Designing a minibinder against MOB kinase activator-like 3

The target was MOB kinase activator-like 3, isoform X2, from Bilateria, or possibly one domain of it. The site combined loops bearing hydrophobic side chains and lysines with a helical surface rich in positive charge.

Target sequence: MIGLLFMVYEIFSDNIKLFVDFFNRINLIYGTVSEYCDSASCPAMSGGARFEYLWADGEKYKKPTALPAPQYVALLMDWIEAQINNETVFPVSTDVPFPKTFVPLCRKILTRLFRVFVHVYIHHFDRIVAIGAEAHVNTCYKHFYYFVTEFDLINPKELEPLAEMTAKVCKDSVSPTQSTAPSSNQSR

Starting 67-residue binder: SREERRERARQAIEAFMARQGGRMVDYPDLDDPESLIAFLRFYSKEFDDVDLDGLSEDELIDLIVAN

Computed backbone of the complex, before any changes:
């Protein structure tokens, strides 16, 4: 426990720009598909048929609320930008200690950013491929995924909607044991 | 104890979130009161009319354990 907290604080104090970089990259990625993401095509902020994200911010949305994906993402991006620019939470000087709420906030930011990856990959991947951005998006996601899993910054249940895409993109971690289990086409 | 209450709250949260299927709110963090408030309002309509904003972290955790 103490070792993990020390490691997270050390990373964030030395790499505070890393959050700004993740935010900017994901914001630009969404921007490339945003004209195809509207209230008609994406009436919910979803990750496939099984997952729907509800928005809460303790202000206008005090109760978790279903929103169309473009509205959800706009609120999400505005909220993250406000956190990053808040010097009480993200001190610009290394002499100012982080508040005890810093690590929970970092986890919340990264979890919300992950939801944008989920929506883009599942609902807008054809457009990513069509504009030739597949390798770029995969590289950005791989870097993000390795960061959040290395430091245990996102609850594993939150990662579930992209489990198949993660296996494809992040397979560079070679297992000595190949999965060669026989495929069964019969159901029970 | 305070540590025992927090652990019971984690277990209650984990059990409830496992049952939710695909409706996703921010996963509650015991060190983030806003996340606990959102969780309580997701958990039950009973909390729609309750002023949760004035409650301390420990009071919010007590509500989670009690339900």
């Amino acid at each position: 426990m103490i070792g993990l907290l020390f490691m997270v604080y050390e990373i964030f104090s030395d790499n505070i720009k890393l959050f700004v970089d993740f935010f900017n990259r994901i914001n630009l990625i969404y921007g490339t598909v945003s004209e195809y993401c509207d209230s008609a095509s994406c009436p919910a902020m979803s990750g496939g048929a099984r997952f729907e994200y509800l928005w809460a911010d303790g202000e206008k949305y005090k109760k978790p609320t279903a929103l169309p994906a473009p509205q959800y993402v706009a609120l999400l991006m505005d909220w993250i930008e406000a956190q990053i620019n808040n010097e009480t939470v993200f001190p610009v000087s290394t002499d100012v200690p982080f508040p005890k709420t810093f690590v929970p906030l970092c986890r919340k930011i990264l979890t919300r950013l992950f939801r944008v990856f989920v929506h883009v990959y599942i609902h807008h991947f054809d457009r990513i491929v069509a504009i030739g951005a597949e390798a770029h998006v995969n590289t950005c996601y791989k870097h993000f995924y390795y960061f959040v899993t290395e430091f245990d910054l996102i609850n594993p249940k939150e990662l579930e909607p992209l489990a198949e895409m993660t296996a494809k993109v992040c397979k560079d971690s070679v297992s000595p044991t190949q999965s060669t289990a026989p495929s069964s086409n019969q159901s029970r | 104890s305070r540590e025992e209450r927090r652990e019971r709250a984690r277990q209650a949260i984990e059990a409830f979130m496992a049952r939710q299927g695909g409706r996703m709110v921010d996963y509650p963090d015991l060190d983030d009161p806003e996340s606990l408030i959102a969780f309580l309002r997701f958990y039950s309509k009973e909390f729609d009319d309750v002023d949760l904003d004035g409650l301390s972290e420990d009071e919010l955790i007590d509500l989670i354990v009690a339900n």

All structures and binding effects here were predicted by computer, not measured at the bench.

Initially, binder loop residues G22 and M24 made backbone hydrogen bonds along the target's E52–L54 stretch. Binder D26 paired with target R112 and R115, and the binder's second helix lay against target L54, K63 and P64. Each step added substitutions, always in the binder, to the template, meaning the best design so far.

1. D26→E + F42→K lengthened the loop aspartate paired with target R112 and R115 and replaced a second-helix ring resting on target L54 and P64. The variant showed greatly reduced predicted binding and could not be placed reliably on the target. The longer acid may have fitted poorly, or lysine may have been unwelcome on a hydrophobic patch.

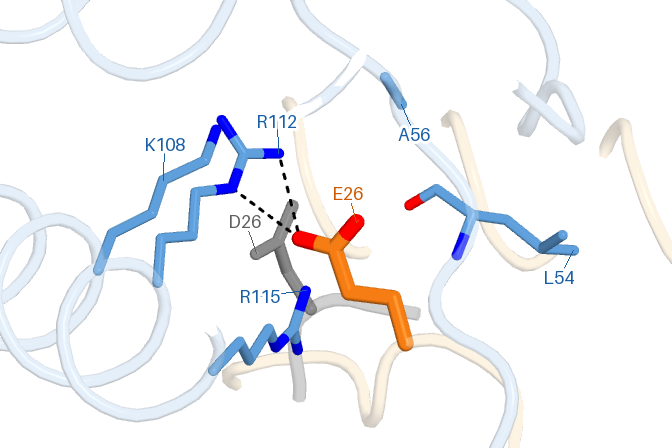
D26→E is shown near target K108, R112 and R115, with the old side chain gray, the new one orange and target residues blue. Throughout, dashed lines are the polar contacts of just the one model drawn; some don't hold up in repeat predictions, and the text doesn't count them.

2. R41→Y + F47→Y changed a second-helix arginine lying against target K63 and a loop residue without lasting target contact. Per the model, the pair probably boosted affinity greatly, and it became the template. Y41 still lay against target K63, while Y47 stayed uninvolved. A neutral ring plausibly suited the lysine's hydrocarbon stem better than another positive charge did, although neither substitution was tested alone.

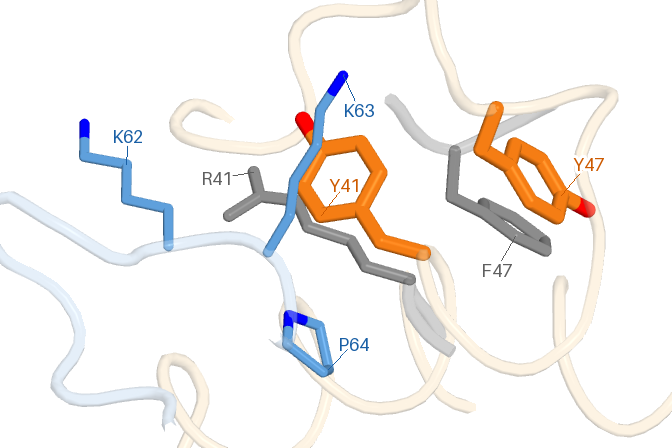
R41→Y + F47→Y is shown with target K62, K63 and P64.

3. D26→G + A38→Q removed the aspartate that met target K108, R112 and R115 and enlarged a second-helix alanine touching target P64. Here the pair sharply lowered predicted binding. G26 only grazed the target, and Q38 met target A56 instead of P64. Losing the aspartate's salt bridges was a likely cost, despite a new one between binder R23 and target E52.

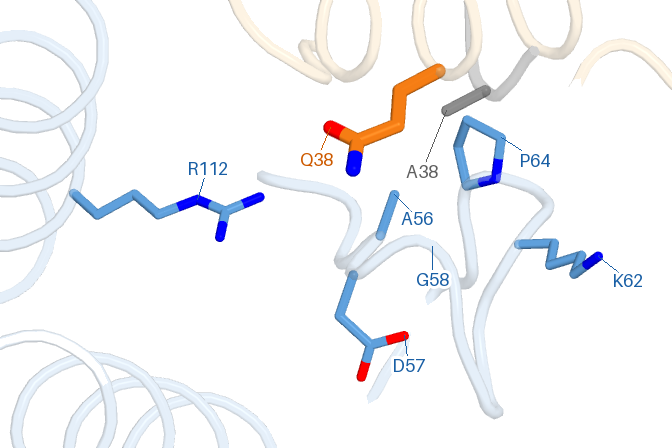
A38→Q is shown with target A56, G58 and P64.

4. R23→Y + Y41→D replaced a loop arginine that brushed target E52 and L54, and the tyrosine on target K63. Carrying both, the modelled complex appeared far less stable than the template's. Y23 settled against target E52 and L54, and D41 still reached K63, but binder D53 lost its salt bridge to target K62. Aspartate's complementary charge may have been a poor exchange for a broad ring.

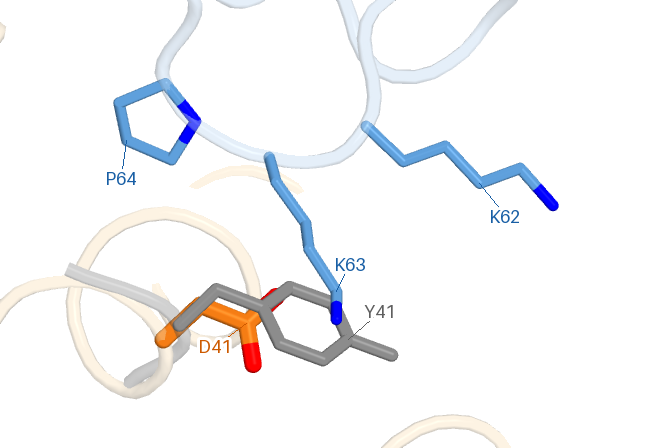
Y41→D is shown with target K62, K63 and P64.

5. G22→L + D26→Q + A38→Q altered the glycine backbone-bonded to target E52, the aspartate at the target's arginines and the alanine on target P64. With these substitutions, the complex was expected to form far less readily. No trustworthy arrangement emerged, so contacts offered no explanation, although neutral glutamine could not have kept the aspartate's salt bridges.

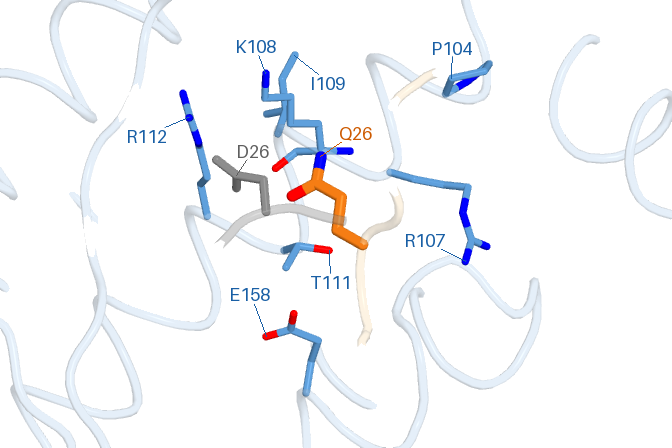
D26→Q is overlaid on the template's pose, with target K108, R112 and E158.

6. E14→D + Y43→M + E57→L changed a residue in each of the three helices. E14 had grazed target N155, and the others had no persistent target partner. The variant showed improved predicted binding and became the template. None of the new residues held on to the target, so contacts did not explain the gain.

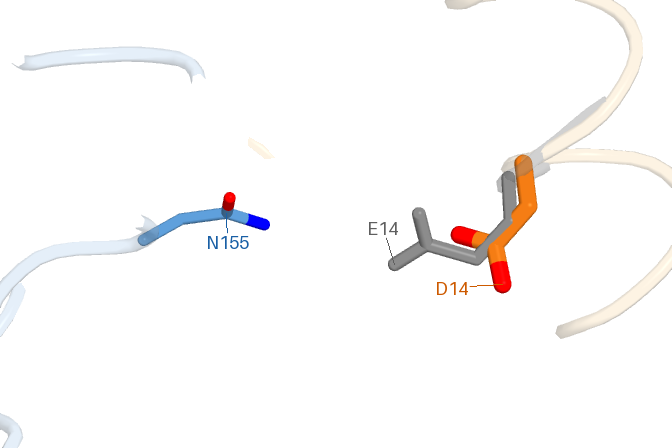
E14→D is shown with target N155.

7. E34→W + A38→V + Y41→L reworked the second helix, where E34 touched target G58, A38 touched target P64, and Y41 touched target K62 and K63. Per the model, this probably lowered affinity greatly. W34 found no stable partner, V38 added target A56, and L41 kept only target K63. Binder D53 also lost its salt bridge. The altered shapes may have seated the helix less well.

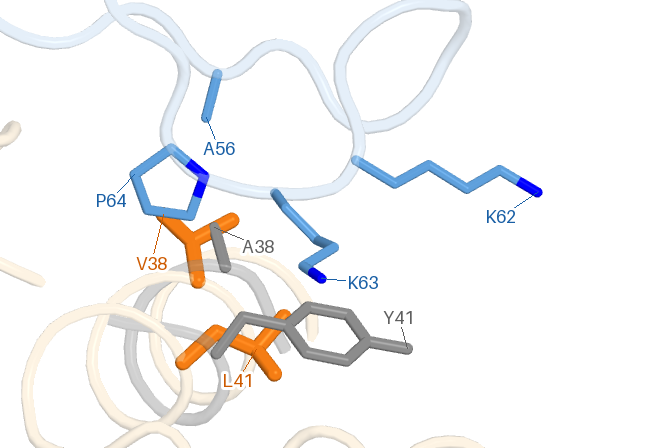
A38→V + Y41→L is shown with target A56, K62, K63 and P64.

8. M24→A + D48→E shortened the loop methionine nestled against target F51, E52, Y53 and E158 and lengthened a loop aspartate bonded to target K63. Here predicted binding fell steeply. A24 kept the backbone hydrogen bonds but packed only against target Y53, while E48 kept the salt bridge but lost the backbone bond. The missing methionine packing seemed the likelier cause.

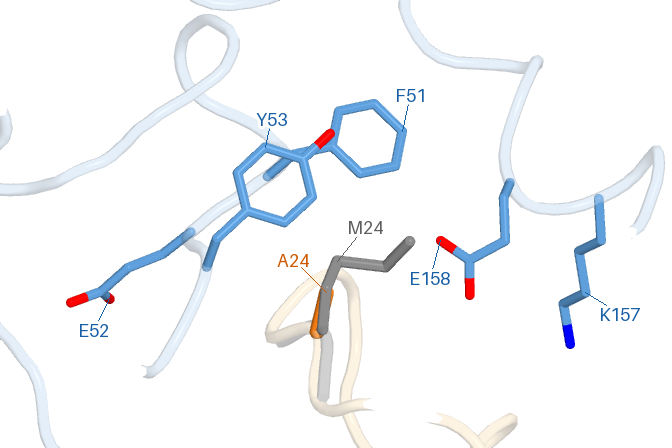
M24→A is shown with target F51, E52, Y53 and E158.

9. I13→Y + G22→D + Y41→R changed an unengaged first-helix residue, the glycine bonded to target E52 and the tyrosine on target K62 and K63. Carrying these, the modelled complex appeared much less stable than the template's. The binder shifted: Y13 skimmed the target, D22 gained a salt bridge to target R50, and R41 lost its hold. Repulsion between R41 and the target's lysines may have contributed.

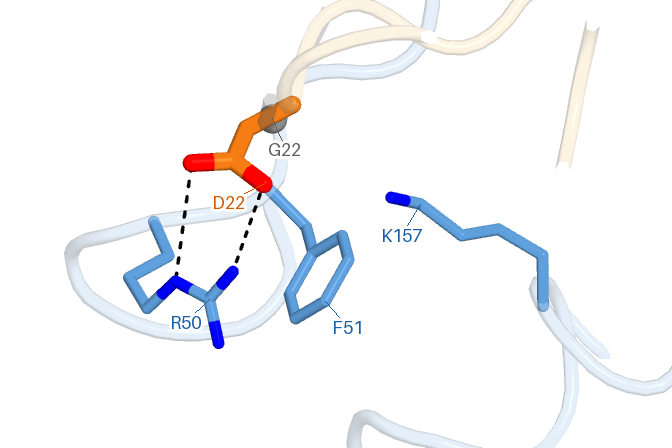
G22→D is shown with target R50, F51 and K157.

10. V25→I + D26→E added a carbon each to the loop valine on target L54 and P64 and the aspartate bridging target R112 and R115. So altered, the binder was expected to form its complex far less readily. I25 lost target L54, E26 lost the salt bridge to target R115, and binder A38 left target P64. This loop apparently had little tolerance for larger side chains, even chemically similar ones.

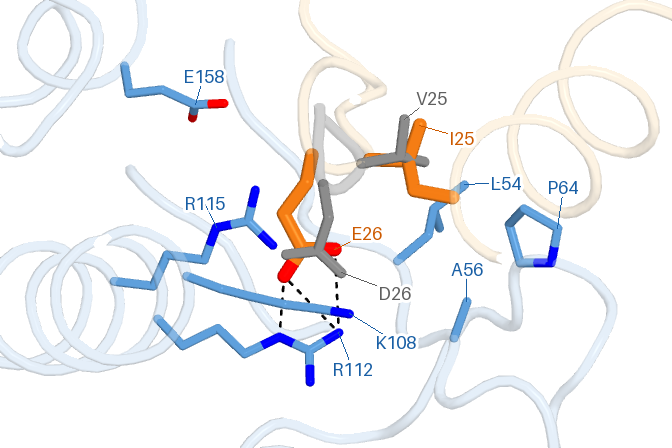
V25→I + D26→E is shown with target L54, P64, R112 and R115.

11. Q20→A + E34→S trimmed a first-helix glutamine with no regular target contact and the second-helix glutamate on target G58. The variant showed improved computed binding and became the template. A20 remained unengaged and S34 merely brushed target G58, leaving the gain unexplained by contacts.

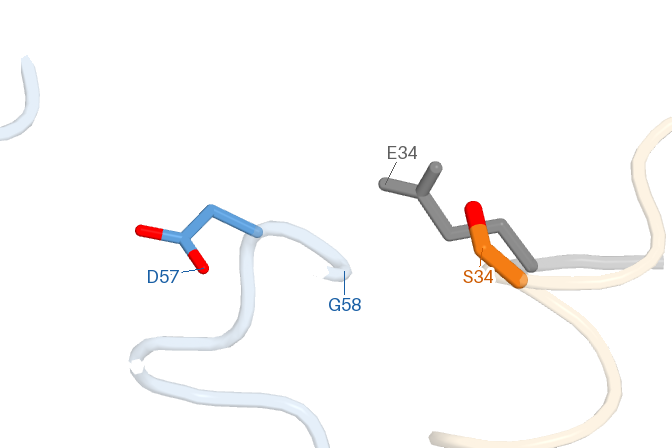
E34→S is shown with target D57 and G58.

12. K45→P + D49→K changed loop residues that had no sustained contact with the target. Per the model, the pair probably did not alter affinity, and the template stayed. Neither new residue engaged the target, which plausibly explained the tolerance. Binder D48 traded its backbone bond to target K63 for a salt bridge.

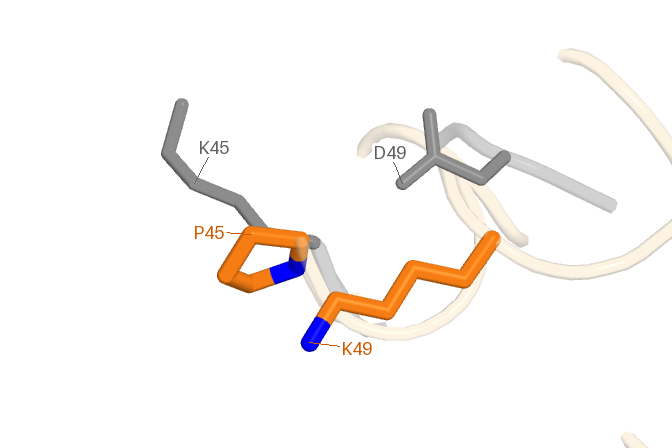
K45→P + D49→K is shown, with no target residue near enough to draw.

13. D29→Y + D48→A replaced loop aspartates, the first lightly touching target T101 and P104, the second making a backbone hydrogen bond to target K63. Here the pair greatly lowered predicted binding, and the binder's placement became uncertain. Removing negative charge near a positive surface may have hurt, as may tyrosine's bulk.

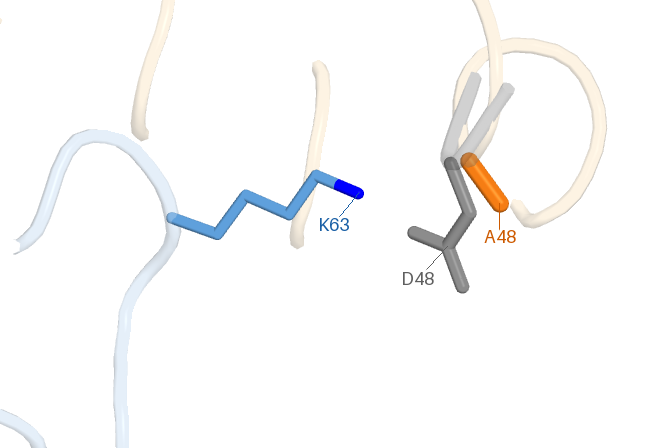
D48→A is overlaid on the template's pose, with target K63.

14. D49→K + G54→S altered loop positions lacking stable target partners. Carrying both, the modelled complex appeared about as stable as before, and the template was retained. Both positions stayed unengaged, and binder D48 again swapped its backbone bond for a salt bridge to target K63, apparently an even trade.

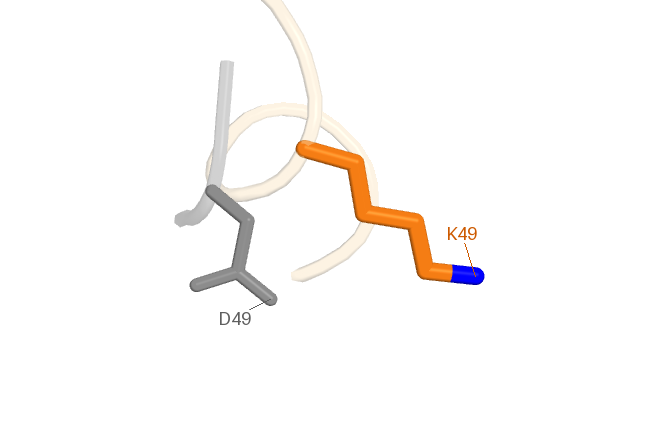
D49→K is shown, with no target residue near enough to draw.

15. M24→H + Y41→Q replaced the methionine against target F51, E52, Y53 and E158 and the tyrosine on target K63. With this pair, the complex was predicted to form much less readily. H24 kept its backbone bonds but no longer packed against target E52 or E158. Q41 still touched target K63, while binder D53 lost its salt bridge. Either polar replacement may have fitted less snugly.

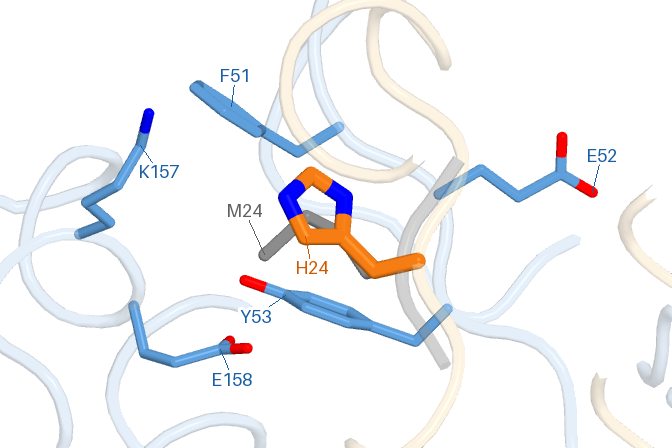
M24→H is shown with target F51, E52, Y53 and E158.

The best design came from step 11 and was predicted to bind far better than the start. It carried E14→D + Q20→A + E34→S + R41→Y + Y43→M + F47→Y + E57→L, and its interface was modelled with confidence.

Final sequence: SREERRERARQAIDAFMARAGGRMVDYPDLDDPSSLIAFLYFMSKEYDDVDLDGLSLDELIDLIVAN

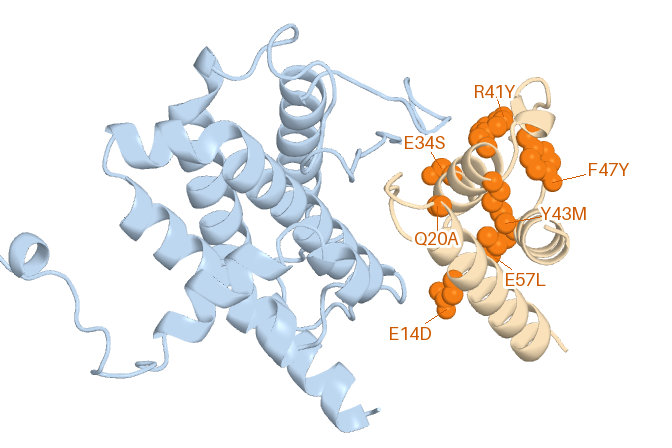
The whole final complex is shown with the target pale blue, the binder pale orange and side chains that differ from the start as orange spheres.

The predictions favored a closely fitted binder loop: G22 and M24 pairing with the target's backbone, a long hydrophobic M24 against target F51 and Y53, a compact V25 on target L54 and P64, and a short acidic D26 reaching target R112 and R115. On the second helix they favored a small A38 at target P64 and aromatic Y41 and F42 at target K63 and L54. Binder D31, D48 and D53 completed the interface at target K100, K63 and K62, respectively.

The predictions argued against lengthening or neutralizing binder D26, enlarging G22 or A38, and replacing M24, Y41 or D48, although substitutions always came in groups and individual blame remained an inference. Binder positions with little or no target contact were generally the safer places to explore.